# Shaping a minibinder against ribosomal protein uL23

Let's begin with a proline. It sits in a strand of our target, the bacterial large ribosomal subunit protein uL23, among valines and aromatic rings, with lysines and arginines farther along the site.

Here is the target: MEHYEIVRGPVVTEKTTLQKELNNQVTLKVDKRANRVQIKDAVEKSFNTKVKQVRTIKVKGKVKQRGKIIGKRKDWKKAIVTLMPGQRIDFFEGV

And our starting minibinder, 94 residues long: GKLYREFLRIAEKIIKNYPKKLARIMRETAREIAKILVDLKKNGDYDDANDDLEDIRHRSLKRVKKIGSKEDVNEFFRFYFTIFTLFLKLLINQ

Every structure and outcome here comes from computation, with nothing measured at the bench. Each trial alters the current lead, meaning the best binder so far.

## Trial 1

We start in binder helix 4 with p.Phe81Ile and p.Lys89Leu. Phe81 rests against target Val7, Gly9, Pro10, Leu28, Phe47 and Phe91, while Lys89 grazes target Phe92.

Against the starting design, this variant loses on predicted affinity, so we drop it. Ile81 retains only target Phe47 and Phe91, and Leu89 makes little contact. Either substitution could be responsible.

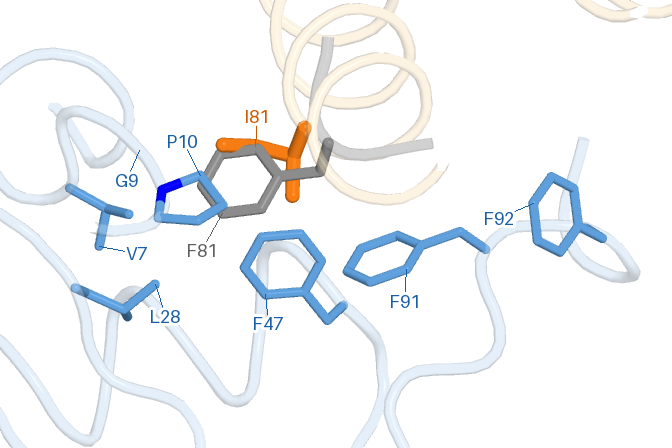
Here is p.Phe81Ile, old side chain gray and new orange, with target residues including Pro10, Phe47 and Phe91 in blue. These views use one predicted model apiece and draw its polar contacts as dashes; the description keeps to bonds found in a majority of the models.

## Trial 2

Now take p.Phe84Val, in helix 4, where the ring lies against target Pro10, Val11 and Val12.

The computed outcome is a gain in binding, and this becomes the current lead. Val84 touches only target Pro10, and binder Glu54 gains a salt bridge to target Arg8. Perhaps a smaller side chain lets the helix settle more comfortably against the strand.

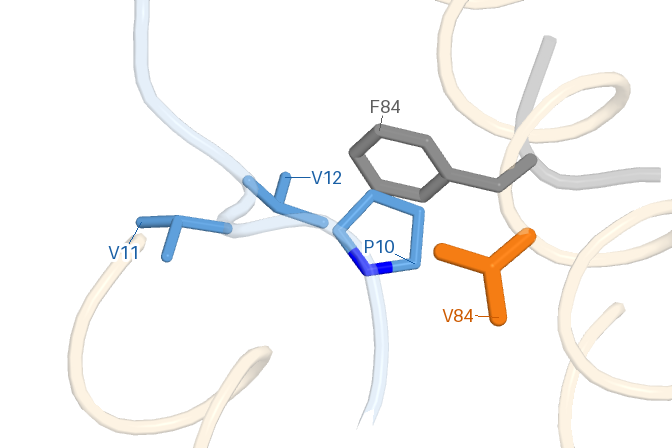
We see p.Phe84Val beside target Pro10, Val11 and Val12.

## Trial 3

Next come p.Phe77Trp and p.Thr82Met, in helix 4. Phe77 contacts target Tyr4, Val7 and Phe47; Thr82 meets target Phe92.

Grafting both onto the current lead leaves its modelled grip essentially unchanged, so neither stays. Trp77 adds target His3, Ser46 and a hydrogen bond to the Val7 backbone, and Met82 adds target Phe91. Binder Glu54 loses target Lys29, possibly offsetting those gains.

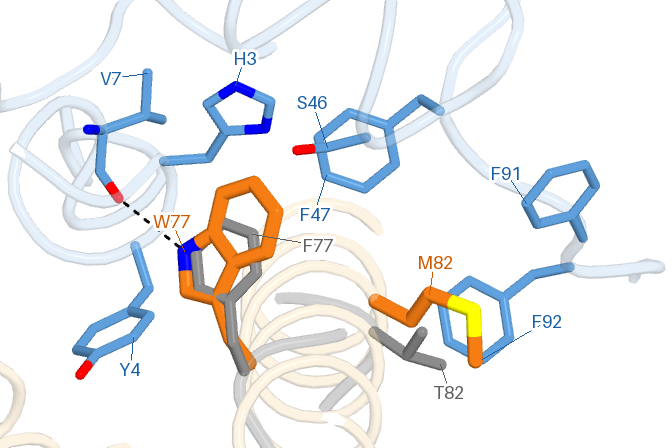
Here p.Phe77Trp and p.Thr82Met appear with target residues including Tyr4, Val7, Phe47 and Phe92.

## Trial 4

With p.Glu71Lys, we reverse a helix 4 charge that has no lasting target contact.

The variant is predicted to bind about as strongly, and we set it aside. Lysine finds no partner either, which probably explains the tie.

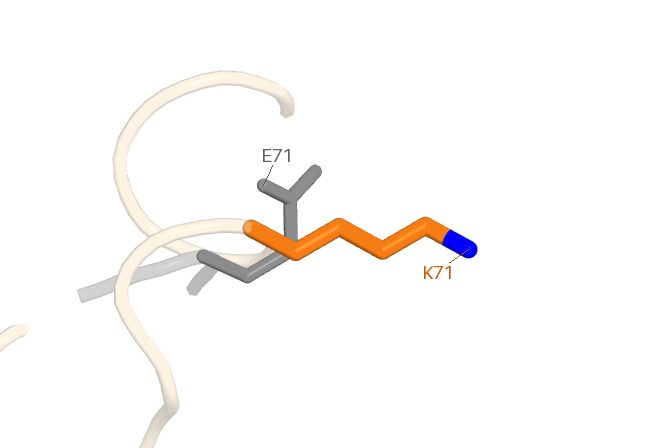
We see p.Glu71Lys, with no target residue near enough to draw.

## Trial 5

Over in helix 3, p.Asp48Glu lengthens an acid paired with target Arg73.

Should we make it, recognition is expected to continue much as before, so Asp48 stays. Glutamate forms the same salt bridge, suggesting that either length serves.

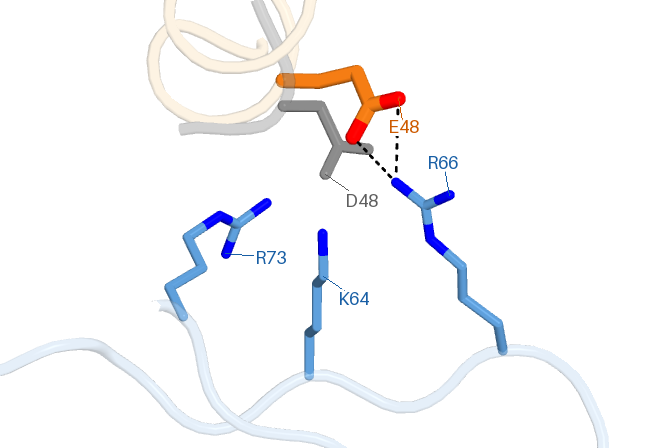
Here is p.Asp48Glu near target Lys64, Arg66 and Arg73.

## Trial 6

Conversely, p.Glu54Asp shortens a helix 3 acid that bridges target Arg8 and Lys29.

The prediction leaves the binder about equally potent, and we keep Glu54. Asp54 pairs only with Lys29, but binder Asn74 and Phe77 pick up contacts around target His3, which may compensate.

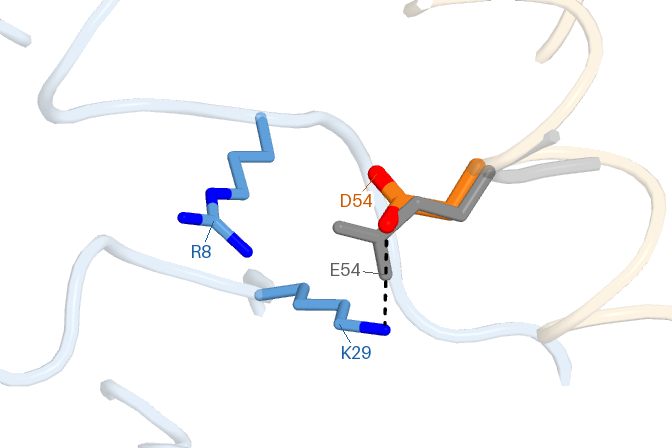
We see p.Glu54Asp with target Arg8 and Lys29.

## Trial 7

Back in helix 4, p.Phe81Val removes the ring that touches target Val7, Gly9, Pro10, Leu28, Phe47 and Phe91.

Against the current lead, this variant wins on predicted affinity and takes over. Val81 touches target Pro10 and Phe47, while binder Arg78 now reaches target Ser46 and Phe91. Compact valine may let its neighbours approach. Isoleucine is only slightly larger, but it came with p.Lys89Leu, so we cannot compare the two cleanly.

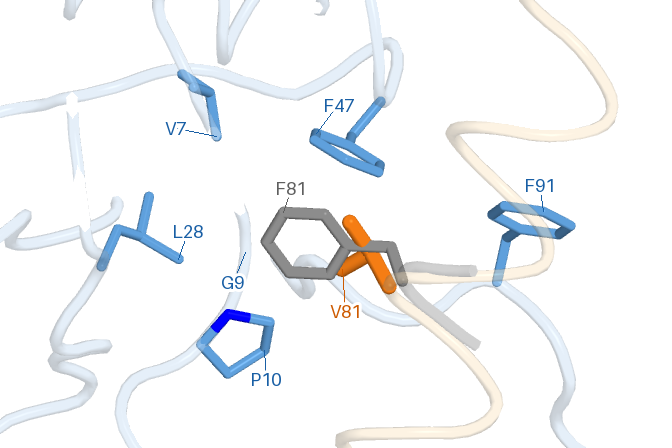
Here is p.Phe81Val among target Val7, Gly9, Pro10, Leu28, Phe47 and Phe91.

## Trial 8

Consider p.Asn74Met and p.Thr85Met, both in helix 4. Asn74 brushes target Tyr4, and Thr85 leans on target Asp90.

The outcome is a predicted gain in binding, and we carry both forward. Met74 lies against target Tyr4 and Ser46; Met85 keeps target Asp90 and reaches Pro10 and Val26. Binder Arg78 also gains a hydrogen bond to the target's Ser46 backbone, and binder Asp52 pairs with target Arg66. Flexible, nonpolar chains plausibly fill space that the shorter residues leave open, though we cannot credit either alone.

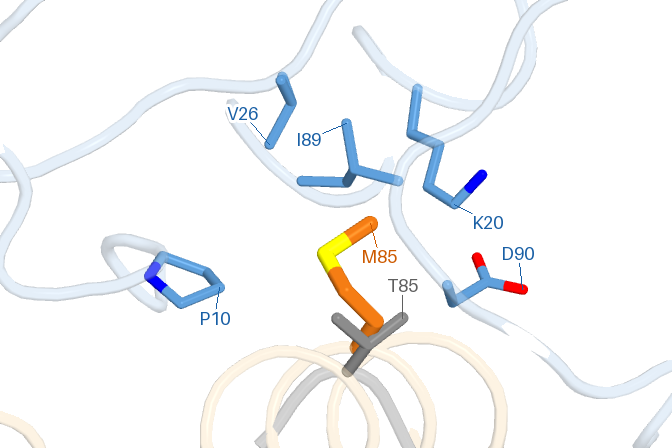
We see p.Thr85Met with target residues including Pro10, Val26 and Asp90.

## Trial 9

Now we pair p.Leu53Met in helix 3 with p.Thr82Ile in helix 4. Leu53 skims target Val12; Thr82 contacts target Asp90 and Phe92.

Adding them leaves the computed grip about the same, so neither stays. Met53 settles onto Val12, but Ile82 gives up Asp90 and salt bridges to target Arg66 disappear. This may be an even trade.

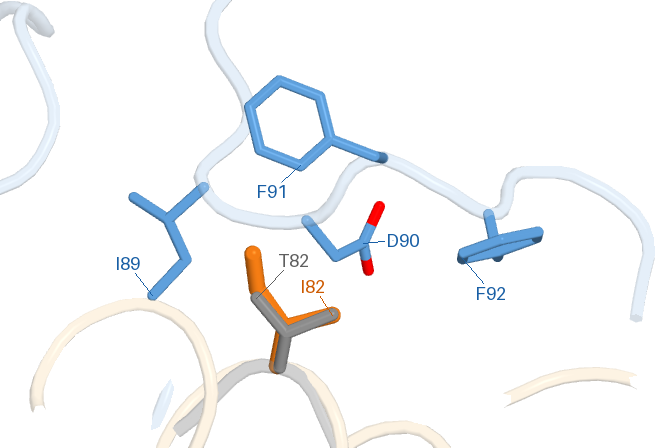
Here is p.Thr82Ile beside target Ile89, Asp90, Phe91 and Phe92.

## Trial 10

In helix 3, p.Asp52Lys reverses a charge paired with target Arg66.

The modelled variant binds about as strongly, and we retain Asp52. Lysine makes no stable contact, so the lost bridge probably contributes little.

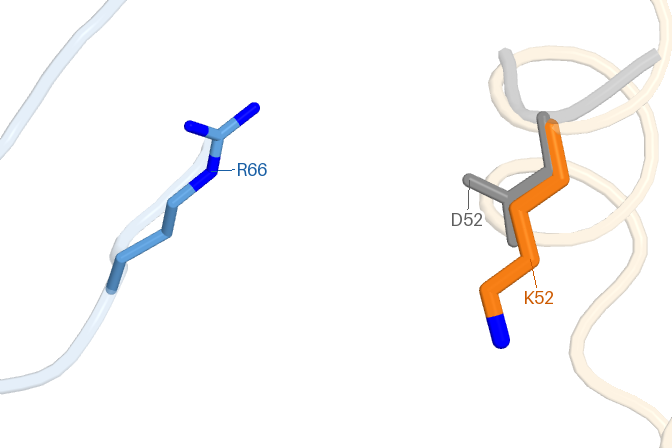
We see p.Asp52Lys with target Arg66.

## Trial 11

In helix 4, p.Lys70Arg replaces a lysine that scarcely reaches target Glu2.

With this substitution, predicted recognition carries on largely unaltered, and the current lead stands. Arg70 forms a salt bridge with Glu2, while binder Asp52 loses its own. Competition from water may make such pairs worth little.

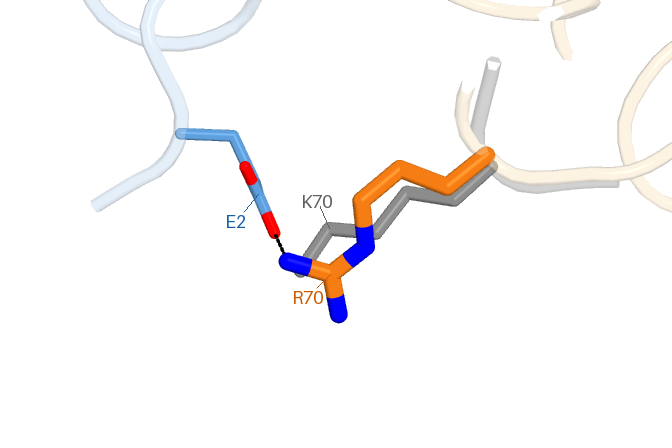
Here is p.Lys70Arg near target Glu2.

## Trial 12

Take p.Met74Phe and p.Arg78Leu, in helix 4. Met74 touches target Tyr4 and Ser46. Arg78 lies against target Phe47 and Phe91 and hydrogen-bonds to the Ser46 backbone.

The pair is predicted to make the binder less potent, so we discard it. Phe74 loses Tyr4, and Leu78 keeps the packing but cannot supply that hydrogen bond. Either loss could explain the result.

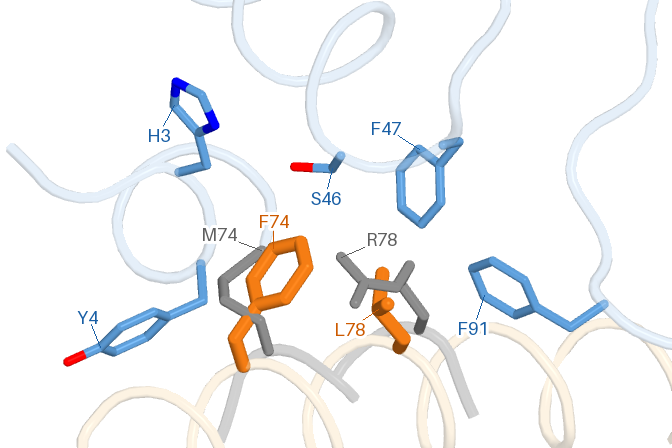
We see p.Met74Phe and p.Arg78Leu with target His3, Tyr4, Ser46, Phe47 and Phe91.

## Trial 13

Returning to helix 3, p.Asp48Gln neutralizes an acid that now bridges target Arg66 and Arg73.

This variant ties with the current lead on predicted affinity and is set aside. Gln48 only grazes Arg73, while binder Leu88 and Leu91 gain contact with target Thr17. The bridges appear dispensable.

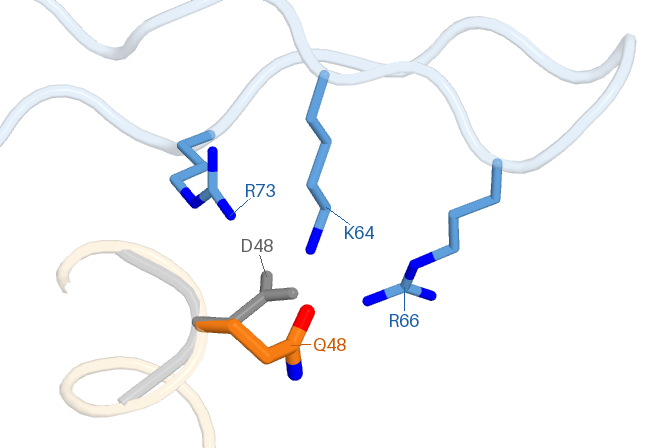
Here is p.Asp48Gln near target Lys64, Arg66 and Arg73.

## Trial 14

Next, p.Asp48Leu comes with p.Leu86Asp. Asp48 pairs with target Arg66 and Arg73; Leu86, in helix 4, has no regular target partner.

The computed outcome is no real change in binding, so we keep neither. Leu48 loses the bridges. Asp86 hydrogen-bonds to the backbone of target Phe92 but sits near the like-charged target Asp90. These effects may be small, or may cancel.

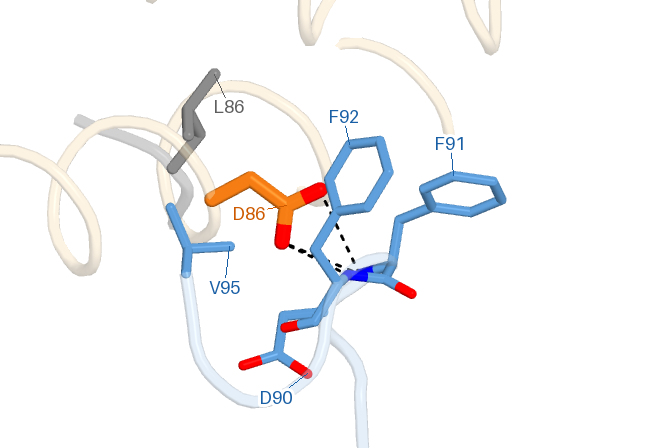
We see p.Leu86Asp with target Asp90, Phe91, Phe92 and Val95.

## Trial 15

With p.Asp48Lys, we put a positive charge where aspartate pairs with target Arg66 and Arg73.

Grafted onto the current lead, it leaves the predicted grip much the same and is not kept. Lys48 has no persistent contact, again suggesting that this position matters little.

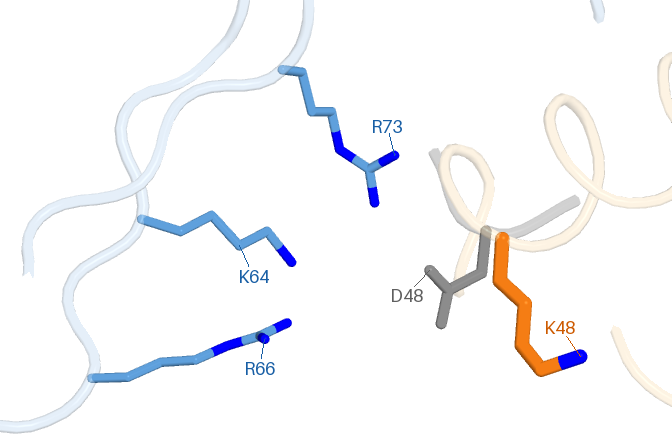
Here is p.Asp48Lys with target Lys64, Arg66 and Arg73.

## Trial 16

Now we try p.Leu86Asp alone, replacing a leucine with no consistent target contact.

Should we make it, recognition is expected to stay about level, so Leu86 remains. Asp86 hydrogen-bonds to the backbone of target Phe91 and Phe92, but repulsion from target Asp90 may cancel the benefit.

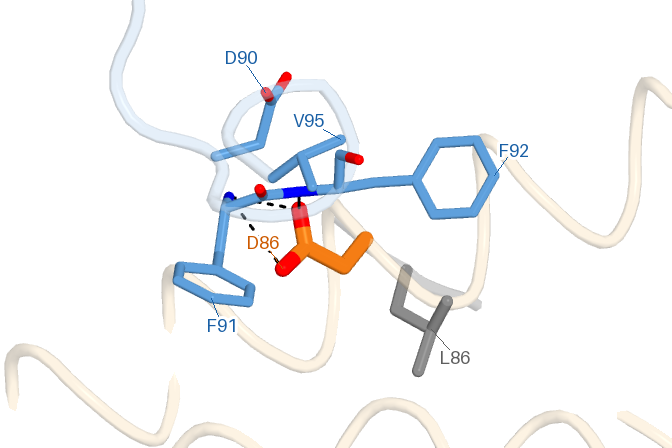
We see p.Leu86Asp beside target Asp90, Phe91, Phe92 and Val95.

## Trial 17

In helix 3, p.Asp52Ser and p.Glu54His remove two acids. Asp52 pairs with target Arg66, and Glu54 with target Arg8 and Lys29.

The binder comes out about equally potent in the prediction, and the current lead stands. Ser52 loses contact and His54 merely brushes the old partners, so these bridges also seem optional.

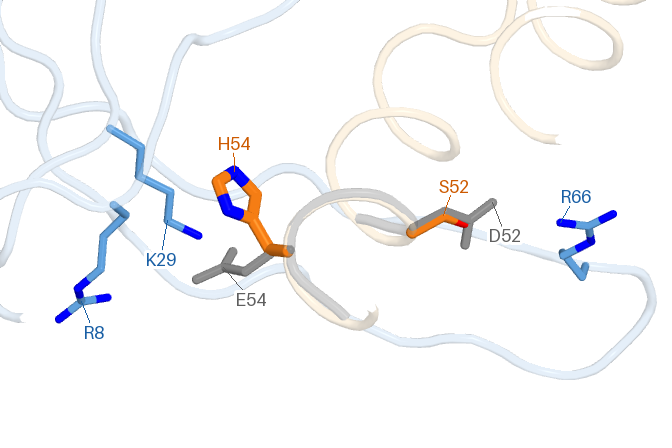
Here are p.Asp52Ser and p.Glu54His with target Arg8, Lys29 and Arg66.

## What this target wants

Our best design comes from trial 8 and carries p.Asn74Met, p.Phe81Val, p.Phe84Val and p.Thr85Met. It is predicted to bind far better than the start, with a confidently modelled interface.

Its sequence is: GKLYREFLRIAEKIIKNYPKKLARIMRETAREIAKILVDLKKNGDYDDANDDLEDIRHRSLKRVKKIGSKEDVMEFFRFYVTIVMLFLKLLINQ

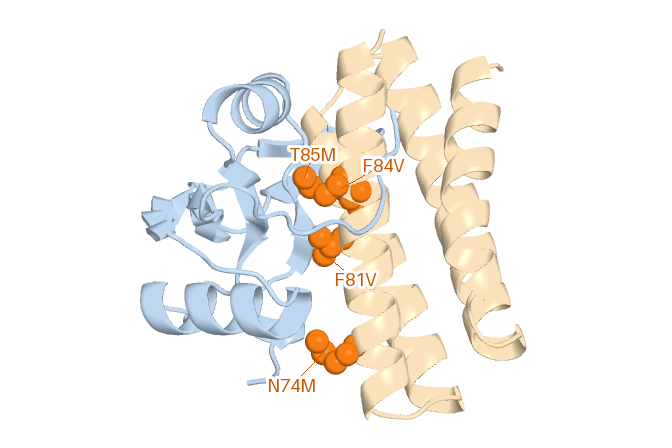
The whole complex shows the target in pale blue, the binder in pale orange and the substituted side chains as orange spheres.

So what do the predictions favor? Along binder helix 4, they favor compact valines at 81 and 84 against target Pro10, where phenylalanines touch more yet fare worse. They favor methionines at 74 and 85, tested as a pair, reaching target Tyr4 and Val26. They also support keeping an aromatic ring at 77 and arginine at 78, both against target Phe47.

Helix 3 faces the target's basic residues, yet its acids at 48, 52 and 54 can each be replaced with little predicted effect. Binder Tyr46, Asp47, Asn50, Asp51 and Arg57 also make contact, but remain untested.

The predictions argue against phenylalanine at 81 or 84, against p.Phe81Ile with p.Lys89Leu, and against p.Met74Phe with p.Arg78Leu. On this surface, they reward the fit of nonpolar side chains more than an extra salt bridge.